# Side-chain replacements in a nanobody against an archaeal VOC family protein

The surface covered by the nanobody lay on two helical stretches of an archaeal VOC family protein and the loops beside them. It mixed acidic and basic side chains with small alanines.

Target sequence: MPPGFTAVTPYLTVDDPDELLDFAKAAFDAEEVKDQRALGPDGKLMHTAFRVEGCIIETGRASSSWKALPAAIHLYVRDADAAYGRALKAGGASLHEVRDMEYGERSGAVRDSCGNHWYIATYTGLPAKNR

Starting nanobody: EVQLVESGGGTVQPGGSLRLSCEVSGTISKILLMGWDRQAPGKQRELVATILESDRTIYADSVKGRFAISRDKDKNTVYLEMNNLKPEDTAVYYCDVLAKLSWDTKNELSWGQGTQVTVSS

Predicted starting complex, target first:
Amino acid sequence: MPPGFTAVTPYLTVDDPDELLDFAKAAFDAEEVKDQRALGPDGKLMHTAFRVEGCIIETGRASSSWKALPAAIHLYVRDADAAYGRALKAGGASLHEVRDMEYGERSGAVRDSCGNHWYIATYTGLPAKNR
Amino acid sequence: EVQLVESGGGTVQPGGSLRLSCEVSGTISKILLMGWDRQAPGKQRELVATILESDRTIYADSVKGRFAISRDKDKNTVYLEMNNLKPEDTAVYYCDVLAKLSWDTKNELSWGQGTQVTVSS
Repeated sequence: MPPGFTAVTPYLTVDDPDELLDFAKAAFDAEEVKDQRALGPDGKLMHTAFRVEGCIIETGRASSSWKALPAAIHLYVRDADAAYGRALKAGGASLHEVRDMEYGERSGAVRDSCGNHWYIATYTGLPAKNR
Repeated sequence: EVQLVESGGGTVQPGGSLRLSCEVSGTISKILLMGWDRQAPGKQRELVATILESDRTIYADSVKGRFAISRDKDKNTVYLEMNNLKPEDTAVYYCDVLAKLSWDTKNELSWGQGTQVTVSS
């Protein structure tokens, strides 16, 4: 397993990996894993990886053989309000505003321009326990 | 710290044009996005336009085709060209920036004080 990868590593197949990378950098302070960067013969970005909150996400360009496959990502962050706001600024569309959930998190949701859903959450603990 | 200096607001007739500008300064290592929001009286603040680090642009549906965002990387200045202005464009326009400071790895979203744009018939 390459350094920094986990046994389960998300792979996001999207129409434009540059667009996804731009979004993740602005919304979630993502850092590209540049040794994973692969260009096609025409210079288009075909594959890369980026790190969000210490975890690696891979992304690749869709084709007729590997169609875009929108995903849902539940992302834990320190400040869900701040990350949600940045995601909207970065071109995300609100699915729902940030609010306190009965299941122990403060969370909101956005859809990025590639069609992926991001459930952005700060863990607050179960209602029956104080943390 | 980040400082934002806005200019270019004013009063115009419907169909008129304005160019807003916002100069960003401070101890900045990287700018991730620059943009404009607006807030009309009694309304919620809304995104108008964003320009990303890659120069990719994002517009609210209500302004597409009429407004154009651009920037001068050498001056850390963002512009909003507003054409074919309508009374519903009347609002306070806020410049914003998401930047990494030279001594801090965290990204911070900062806003200007706003500039009034009034479109009156």

Residues are numbered sequentially along each chain, without an antibody numbering scheme. All structures and outcomes were computed, and none was measured experimentally.

In the starting model, the binder's CDR2 faced target Asp16, Glu19 and Asp22, while CDR3 reached Ala26, Asp29, Glu31 and Arg86. Target Lys89 formed salt bridges with binder Asp37 and Asp96. Each design was compared with its parent sequence, the best one found up to that point.

## Design 1: S54D+L98P

Binder Ser54 in CDR2 hydrogen-bonded to target Asp22, and Leu98 in CDR3 packed against target Ala26 and Arg86. For the S54D+L98P variant, predicted affinity fell sharply, and the parent sequence was kept. No reliable binding arrangement emerged. A carboxylate could have repelled Asp22, and proline could have distorted CDR3, but the effects were not separated.

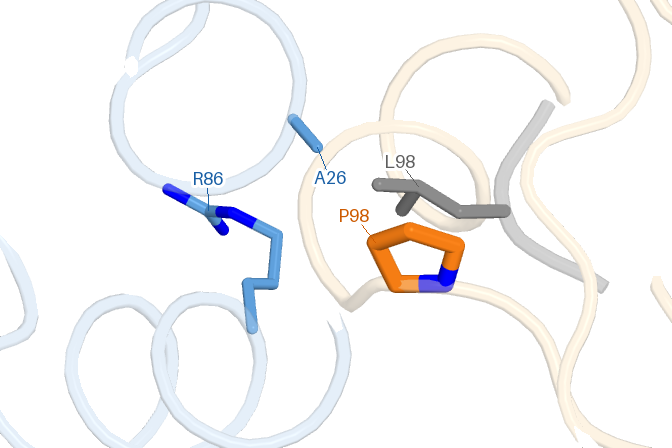
L98P near target Ala26 and Arg86, with the variant overlaid on the parent's pose, the old side chain in gray, the new one in orange and target residues in blue. Each close-up shows one of several predicted models, with close polar atoms joined by dashes; the text follows the consensus of the predictions, so the two can differ.

## Design 2: L52P+T105Y

Binder Leu52 in CDR2 grazed target Asp22 and Ala90, while Thr105 in CDR3 had no lasting contact. For predicted binding, L52P+T105Y was strongly detrimental and was dropped. The binder could not be placed with confidence. Proline may have bent the CDR2 backbone, although a cost from tyrosine could not be excluded.

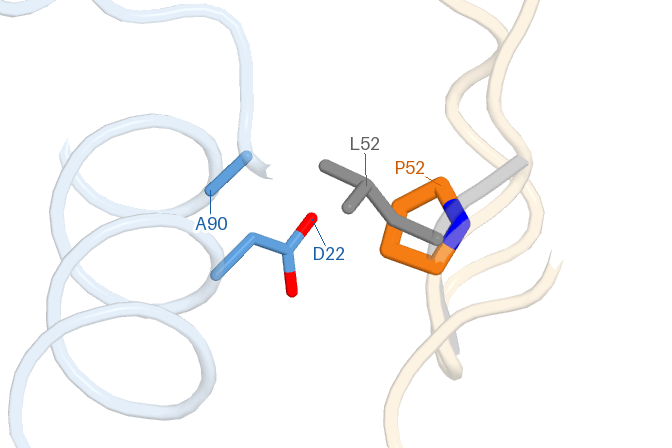
L52P with target Asp22 and Ala90.

## Design 3: E53D+S54E

In CDR2, binder Glu53 brushed target Lys25, and Ser54 hydrogen-bonded to target Asp22. In silico, E53D+S54E greatly lowered affinity, so the parent sequence stayed. Again the model settled on no dependable complex. As in design 1, an acid had replaced a hydrogen-bond donor facing Asp22, making charge repulsion a plausible shared cause.

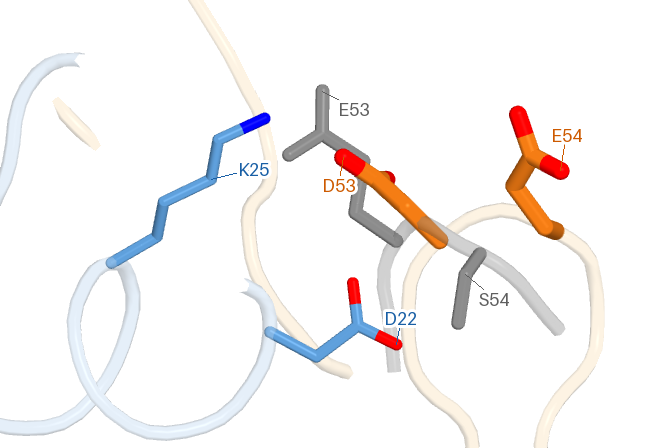
S54E and E53D near target Asp22 and Lys25, with the variant overlaid on the parent's pose.

## Design 4: L98M+K106P

Binder Leu98 rested on target Ala26 and Arg86, while Lys106, also in CDR3, made no consistent contact. Benchmarked against the parent sequence, L98M+K106P ranked higher for predicted binding and became the new parent.

Met98 kept the same partners, and Pro106 lightly touched target Asp29. Binder Leu32 and Leu33 gained packing on target Ala26 and Ala90, respectively, while Ile58 left Ala90. Binder Asn107 traded its hydrogen bond to Asp29 for one to the Ala26 backbone. Methionine's flexibility or proline's stiffening of the loop may have improved the seating, but neither could be credited alone.

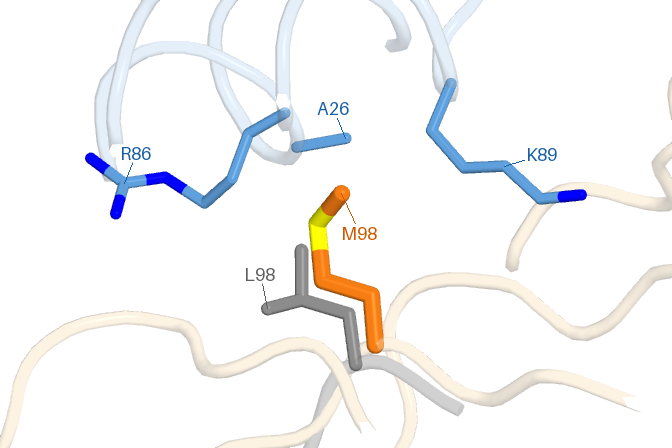
L98M with target Ala26, Arg86 and Lys89.

## Design 5: L52F

In this parent, binder Leu52 had no persistent contact with the target. With L52F, modelled binding came out stronger, and the replacement was carried forward.

Phe52 packed on target Asp22 and Ala90, spanning the two helical stretches. Binder Glu53 gained a salt bridge to target Lys25, and Asn107 recovered its hydrogen bond to Asp29. The flat ring probably filled space beside the small alanine that leucine had left open.

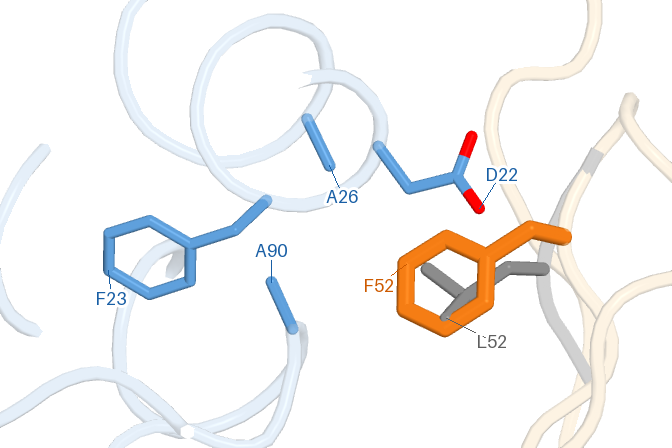
L52F with target Asp22, Phe23, Ala26 and Ala90.

## Design 6: M98I

Binder Met98 lay against target Ala26, Arg86 and Lys89. Predicted binding improved with M98I, which joined the parent sequence.

Ile98 retained Ala26 and Arg86 but no longer reached Lys89. Binder Leu47, in the framework, picked up packing on Lys89, and Leu33 gained contact with Ala26. A shorter side chain, branched close to the backbone, may have let its neighbors settle closer to the target.

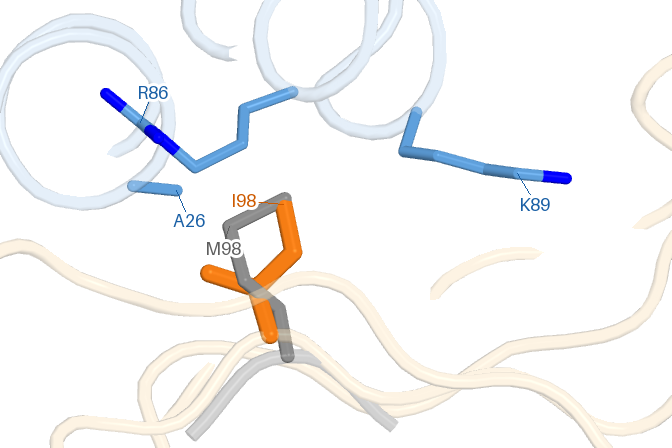
M98I with target Ala26, Arg86 and Lys89.

## Design 7: I98V+T105I

Binder Ile98 packed on target Ala26 and Arg86, and Thr105 skimmed target Asp29. For the I98V+T105I variant, computed affinity stayed roughly level, and the parent sequence was retained. Val98 kept the same partners, and Ile105 remained peripheral. Valine apparently preserved enough of isoleucine's shape, though offsetting effects were possible.

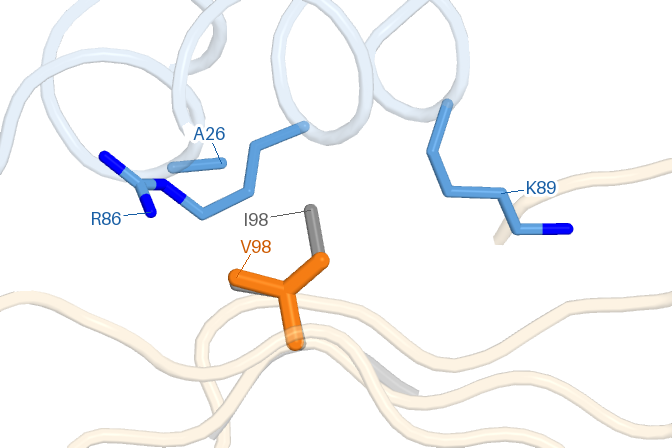
I98V with target Ala26, Arg86 and Lys89.

## Design 8: F52I

Binder Phe52 spanned target Asp22 and Ala90. For predicted binding, F52I was detrimental and was not kept.

Ile52 touched Asp22 but missed Ala90. Binder Leu33 and Ile98 lost target Ala26, and Leu109 lost target Lys89, although Thr50 gained packing and a hydrogen bond there. Like leucine, isoleucine seemed unable to cover the space between the helices as the ring did.

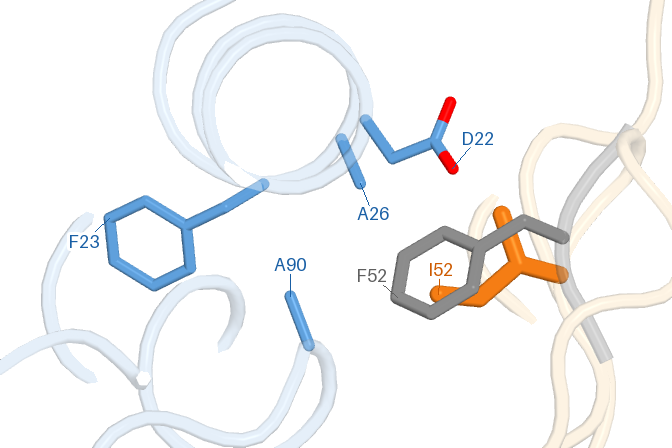
F52I with target Asp22, Phe23, Ala26 and Ala90.

## Design 9: I98T

This replacement put a hydroxyl on a side chain that, as binder Ile98, contacted target Ala26 and Arg86. In silico, I98T left affinity about the same, so isoleucine stayed. Thr98 packed on Arg86 and gave up Ala26. Isoleucine, valine and threonine all branch at the beta carbon, suggesting that compact shape mattered more here than a fully nonpolar surface.

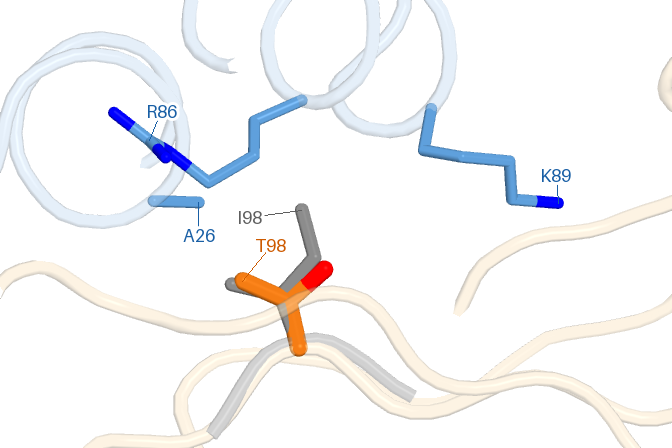
I98T with target Ala26, Arg86 and Lys89.

## Design 10: R56L+K100L

Binder Arg56 in CDR2 packed on target Glu19 and Asp22 and formed a salt bridge with Asp22. Lys100 in CDR3 paired with target Asp29. Against the parent sequence, R56L+K100L ranked far lower for predicted binding and was discarded.

Leu56 kept only Glu19, Leu100 had no stable contact, and binder Leu32 lost target Lys25. Removing positive charge opposite these acids probably caused the drop, though each position's share was unknown.

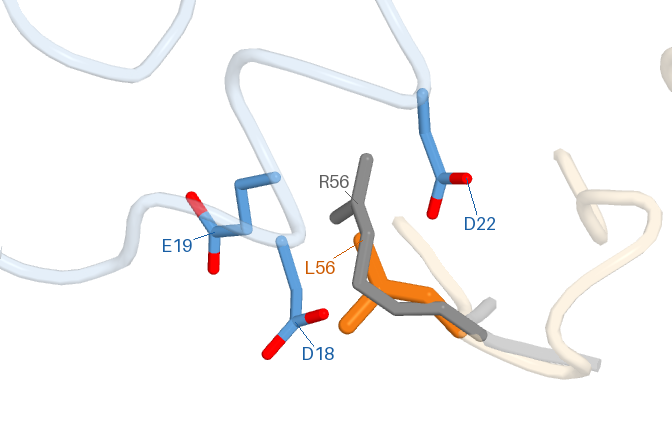
R56L with target Asp18, Glu19 and Asp22.

## Design 11: F52W

Tryptophan replaced binder Phe52, whose ring sat on target Asp22 and Ala90. With F52W, modelled binding came out weaker, and phenylalanine was retained. Trp52 kept the same partners, but binder Leu33 lost target Ala26. The larger ring may have crowded its neighbors, implying that the site needed a particular size as well as an aromatic face.

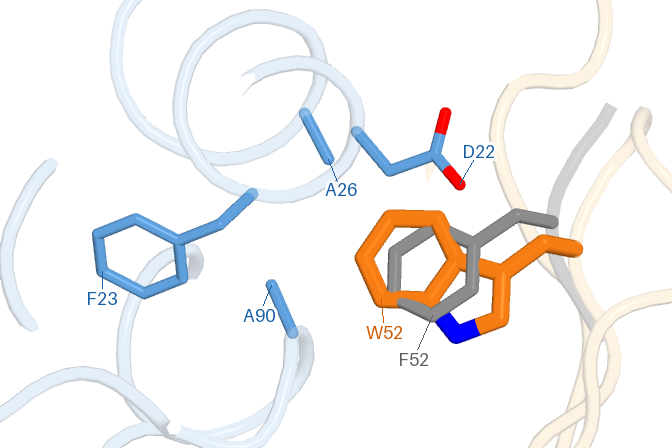
F52W with target Asp22, Phe23, Ala26 and Ala90.

## Design 12: L32Y+F52I

Binder Leu32 in CDR1 packed on target Lys25 and Ala26, and Phe52 on Asp22 and Ala90. Predicted binding worsened greatly with L32Y+F52I, leaving the parent sequence in place.

Tyr32 kept leucine's partners, while Ile52 again missed Ala90. Binder Leu33 lost Ala26, Asn107 lost its hydrogen bonding to target Asp29, and Glu53 came near the like-charged Asp22. Binder Thr50 gained a hydrogen bond to target Lys89. F52I alone had cost less, so tyrosine's bulk probably added to the damage.

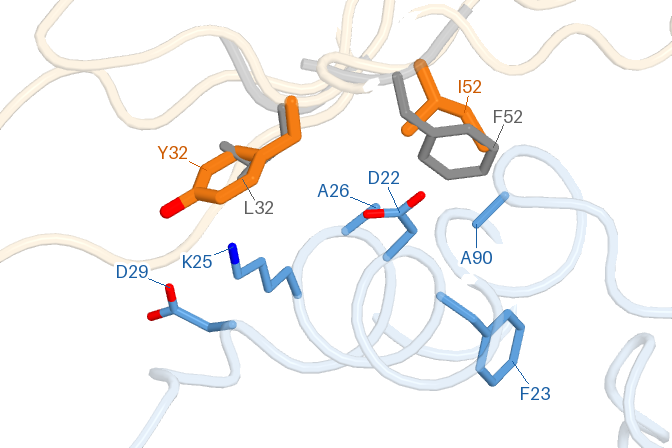
L32Y and F52I with target Asp22, Phe23, Lys25, Ala26, Asp29 and Ala90.

## Design 13: F52W+R56K

Binder Phe52 contacted target Asp22 and Ala90, while Arg56 lay along Glu19 and Asp22 and was salt-bridged to the latter. For the F52W+R56K variant, computed affinity fell steeply, and neither replacement was kept.

Trp52 additionally reached target Ala26, which binder Leu33 and Ile98 lost, and Leu109 gained target Gly85. Lys56 preserved the salt bridge but not the packing, and binder Ser54 lost its hydrogen bond to Asp22. The drop exceeded that of F52W alone, suggesting that arginine's broad guanidinium group supplied more than charge.

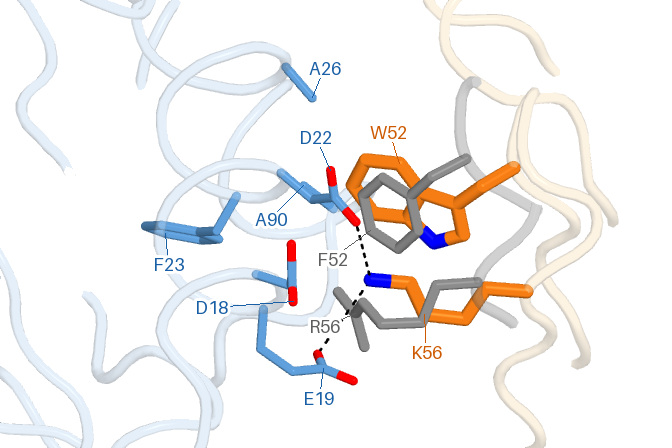
F52W and R56K with target Asp18, Glu19, Asp22, Phe23, Ala26 and Ala90.

## Design 14: S29F+P106E

Binder Ser29 in CDR1 had no sustained target contact, and Pro106 just reached target Asp29. For predicted binding, S29F+P106E was about neutral, and the parent sequence stood.

Phe29 also made no steady contact. Glu106 formed a salt bridge with target Arg78 but sat near the acidic Asp29, so attraction and repulsion may have cancelled. Proline thus did not appear essential at this position.

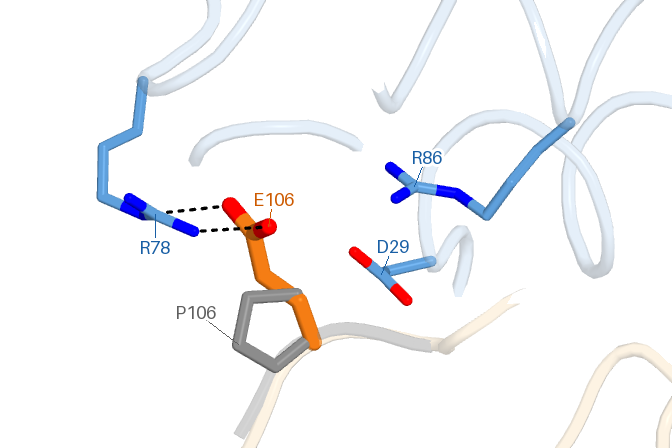
P106E with target Asp29, Arg78 and Arg86.

## Design 15: E53D

Binder Glu53 made only glancing contact with target Lys25 in this parent. In silico, E53D hardly altered affinity, and it was not adopted. The shorter Asp53 had no regular partner, suggesting that this contact contributed little. This made S54E the likelier cause of the loss in design 3, although the parent there was different.

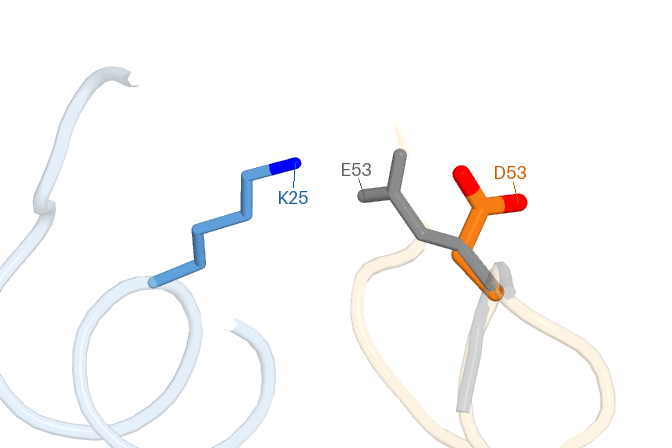
E53D with target Lys25.

## Design 16: L33Y+I98T

Binder Leu33 in CDR1 packed on target Ala26 and Ala90, and Ile98 on Ala26 and Arg86. Compared with the parent sequence, L33Y+I98T ranked much lower for predicted binding and was set aside.

Tyr33 kept the alanines, added target Lys89 and hydrogen-bonded to the Arg86 backbone, while Thr98 touched only Arg86. Binder Asn107 gained packing on Arg86 but lost its hydrogen bonding to target Asp29. Since I98T alone had been neutral, tyrosine was the likely cause. Despite its extra contacts, it may have been too large for this central position.

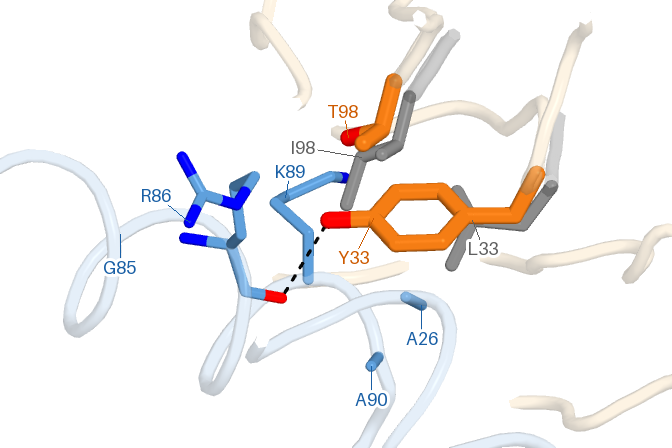
L33Y and I98T with target Ala26, Gly85, Arg86, Lys89 and Ala90.

## Design 17: L33P

Proline replaced binder Leu33, which spanned target Ala26 and Ala90. With L33P, modelled binding came out far weaker, and leucine was kept. Pro33 touched Ala26 but no longer reached Ala90. Its short ring probably left a gap, and the loss of a backbone NH may also have disturbed the local fold.

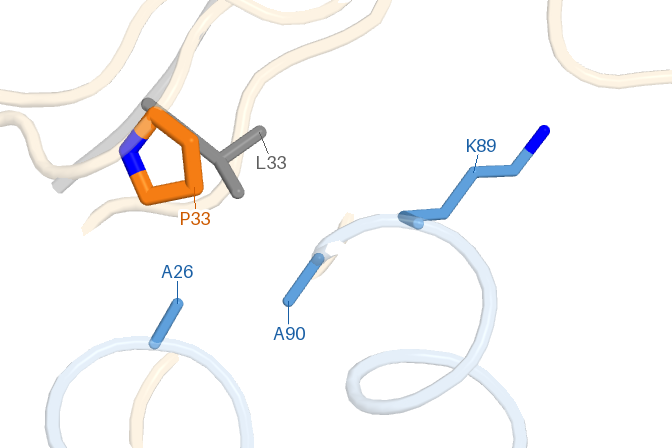
L33P with target Ala26, Lys89 and Ala90.

## The final sequence and what the target favors

The best sequence was that of design 6, which differed from the start by L52F+L98I+K106P. Its predicted binding was far better than that of the starting nanobody, and its interface was modelled with confidence.

Final nanobody: EVQLVESGGGTVQPGGSLRLSCEVSGTISKILLMGWDRQAPGKQRELVATIFESDRTIYADSVKGRFAISRDKDKNTVYLEMNNLKPEDTAVYYCDVIAKLSWDTPNELSWGQGTQVTVSS

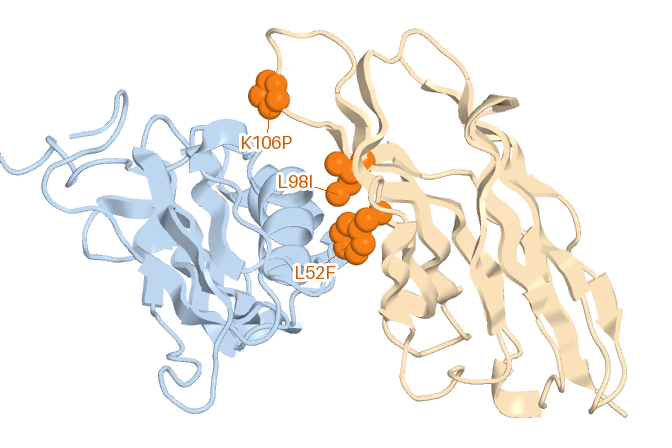
The whole final complex, with the target in pale blue, the binder in pale orange and side chains that differ from the start as orange spheres.

The predictions favored closely fitted nonpolar side chains over target Ala26 and Ala90: leucine at binder positions 32 and 33, and phenylalanine at 52. Position 98, against target Arg86, suited a compact branched residue, with valine and threonine about matching isoleucine.

Around this core, they favored complementary polar groups. Binder Ser54 and Arg56 served target Asp22, while Lys100 and Asn107 served target Asp29. Target Lys89 was held by salt bridges from binder Asp37 and Asp96, packing from Leu47 and Leu109, and a hydrogen bond from Thr50 to its backbone. Asn107 and the residues around Lys89 were never replaced, so their importance rested on modelled contacts alone. Binder positions 29, 53, 105 and 106 tolerated some change.

The predictions argued against proline at binder position 33 and against isoleucine or tryptophan at 52. On the less direct evidence of paired replacements, they also disfavored acids at 54, tyrosine at 32 or 33, proline at 52 or 98, lysine at 56, and removal of the positive charges at 56 and 100.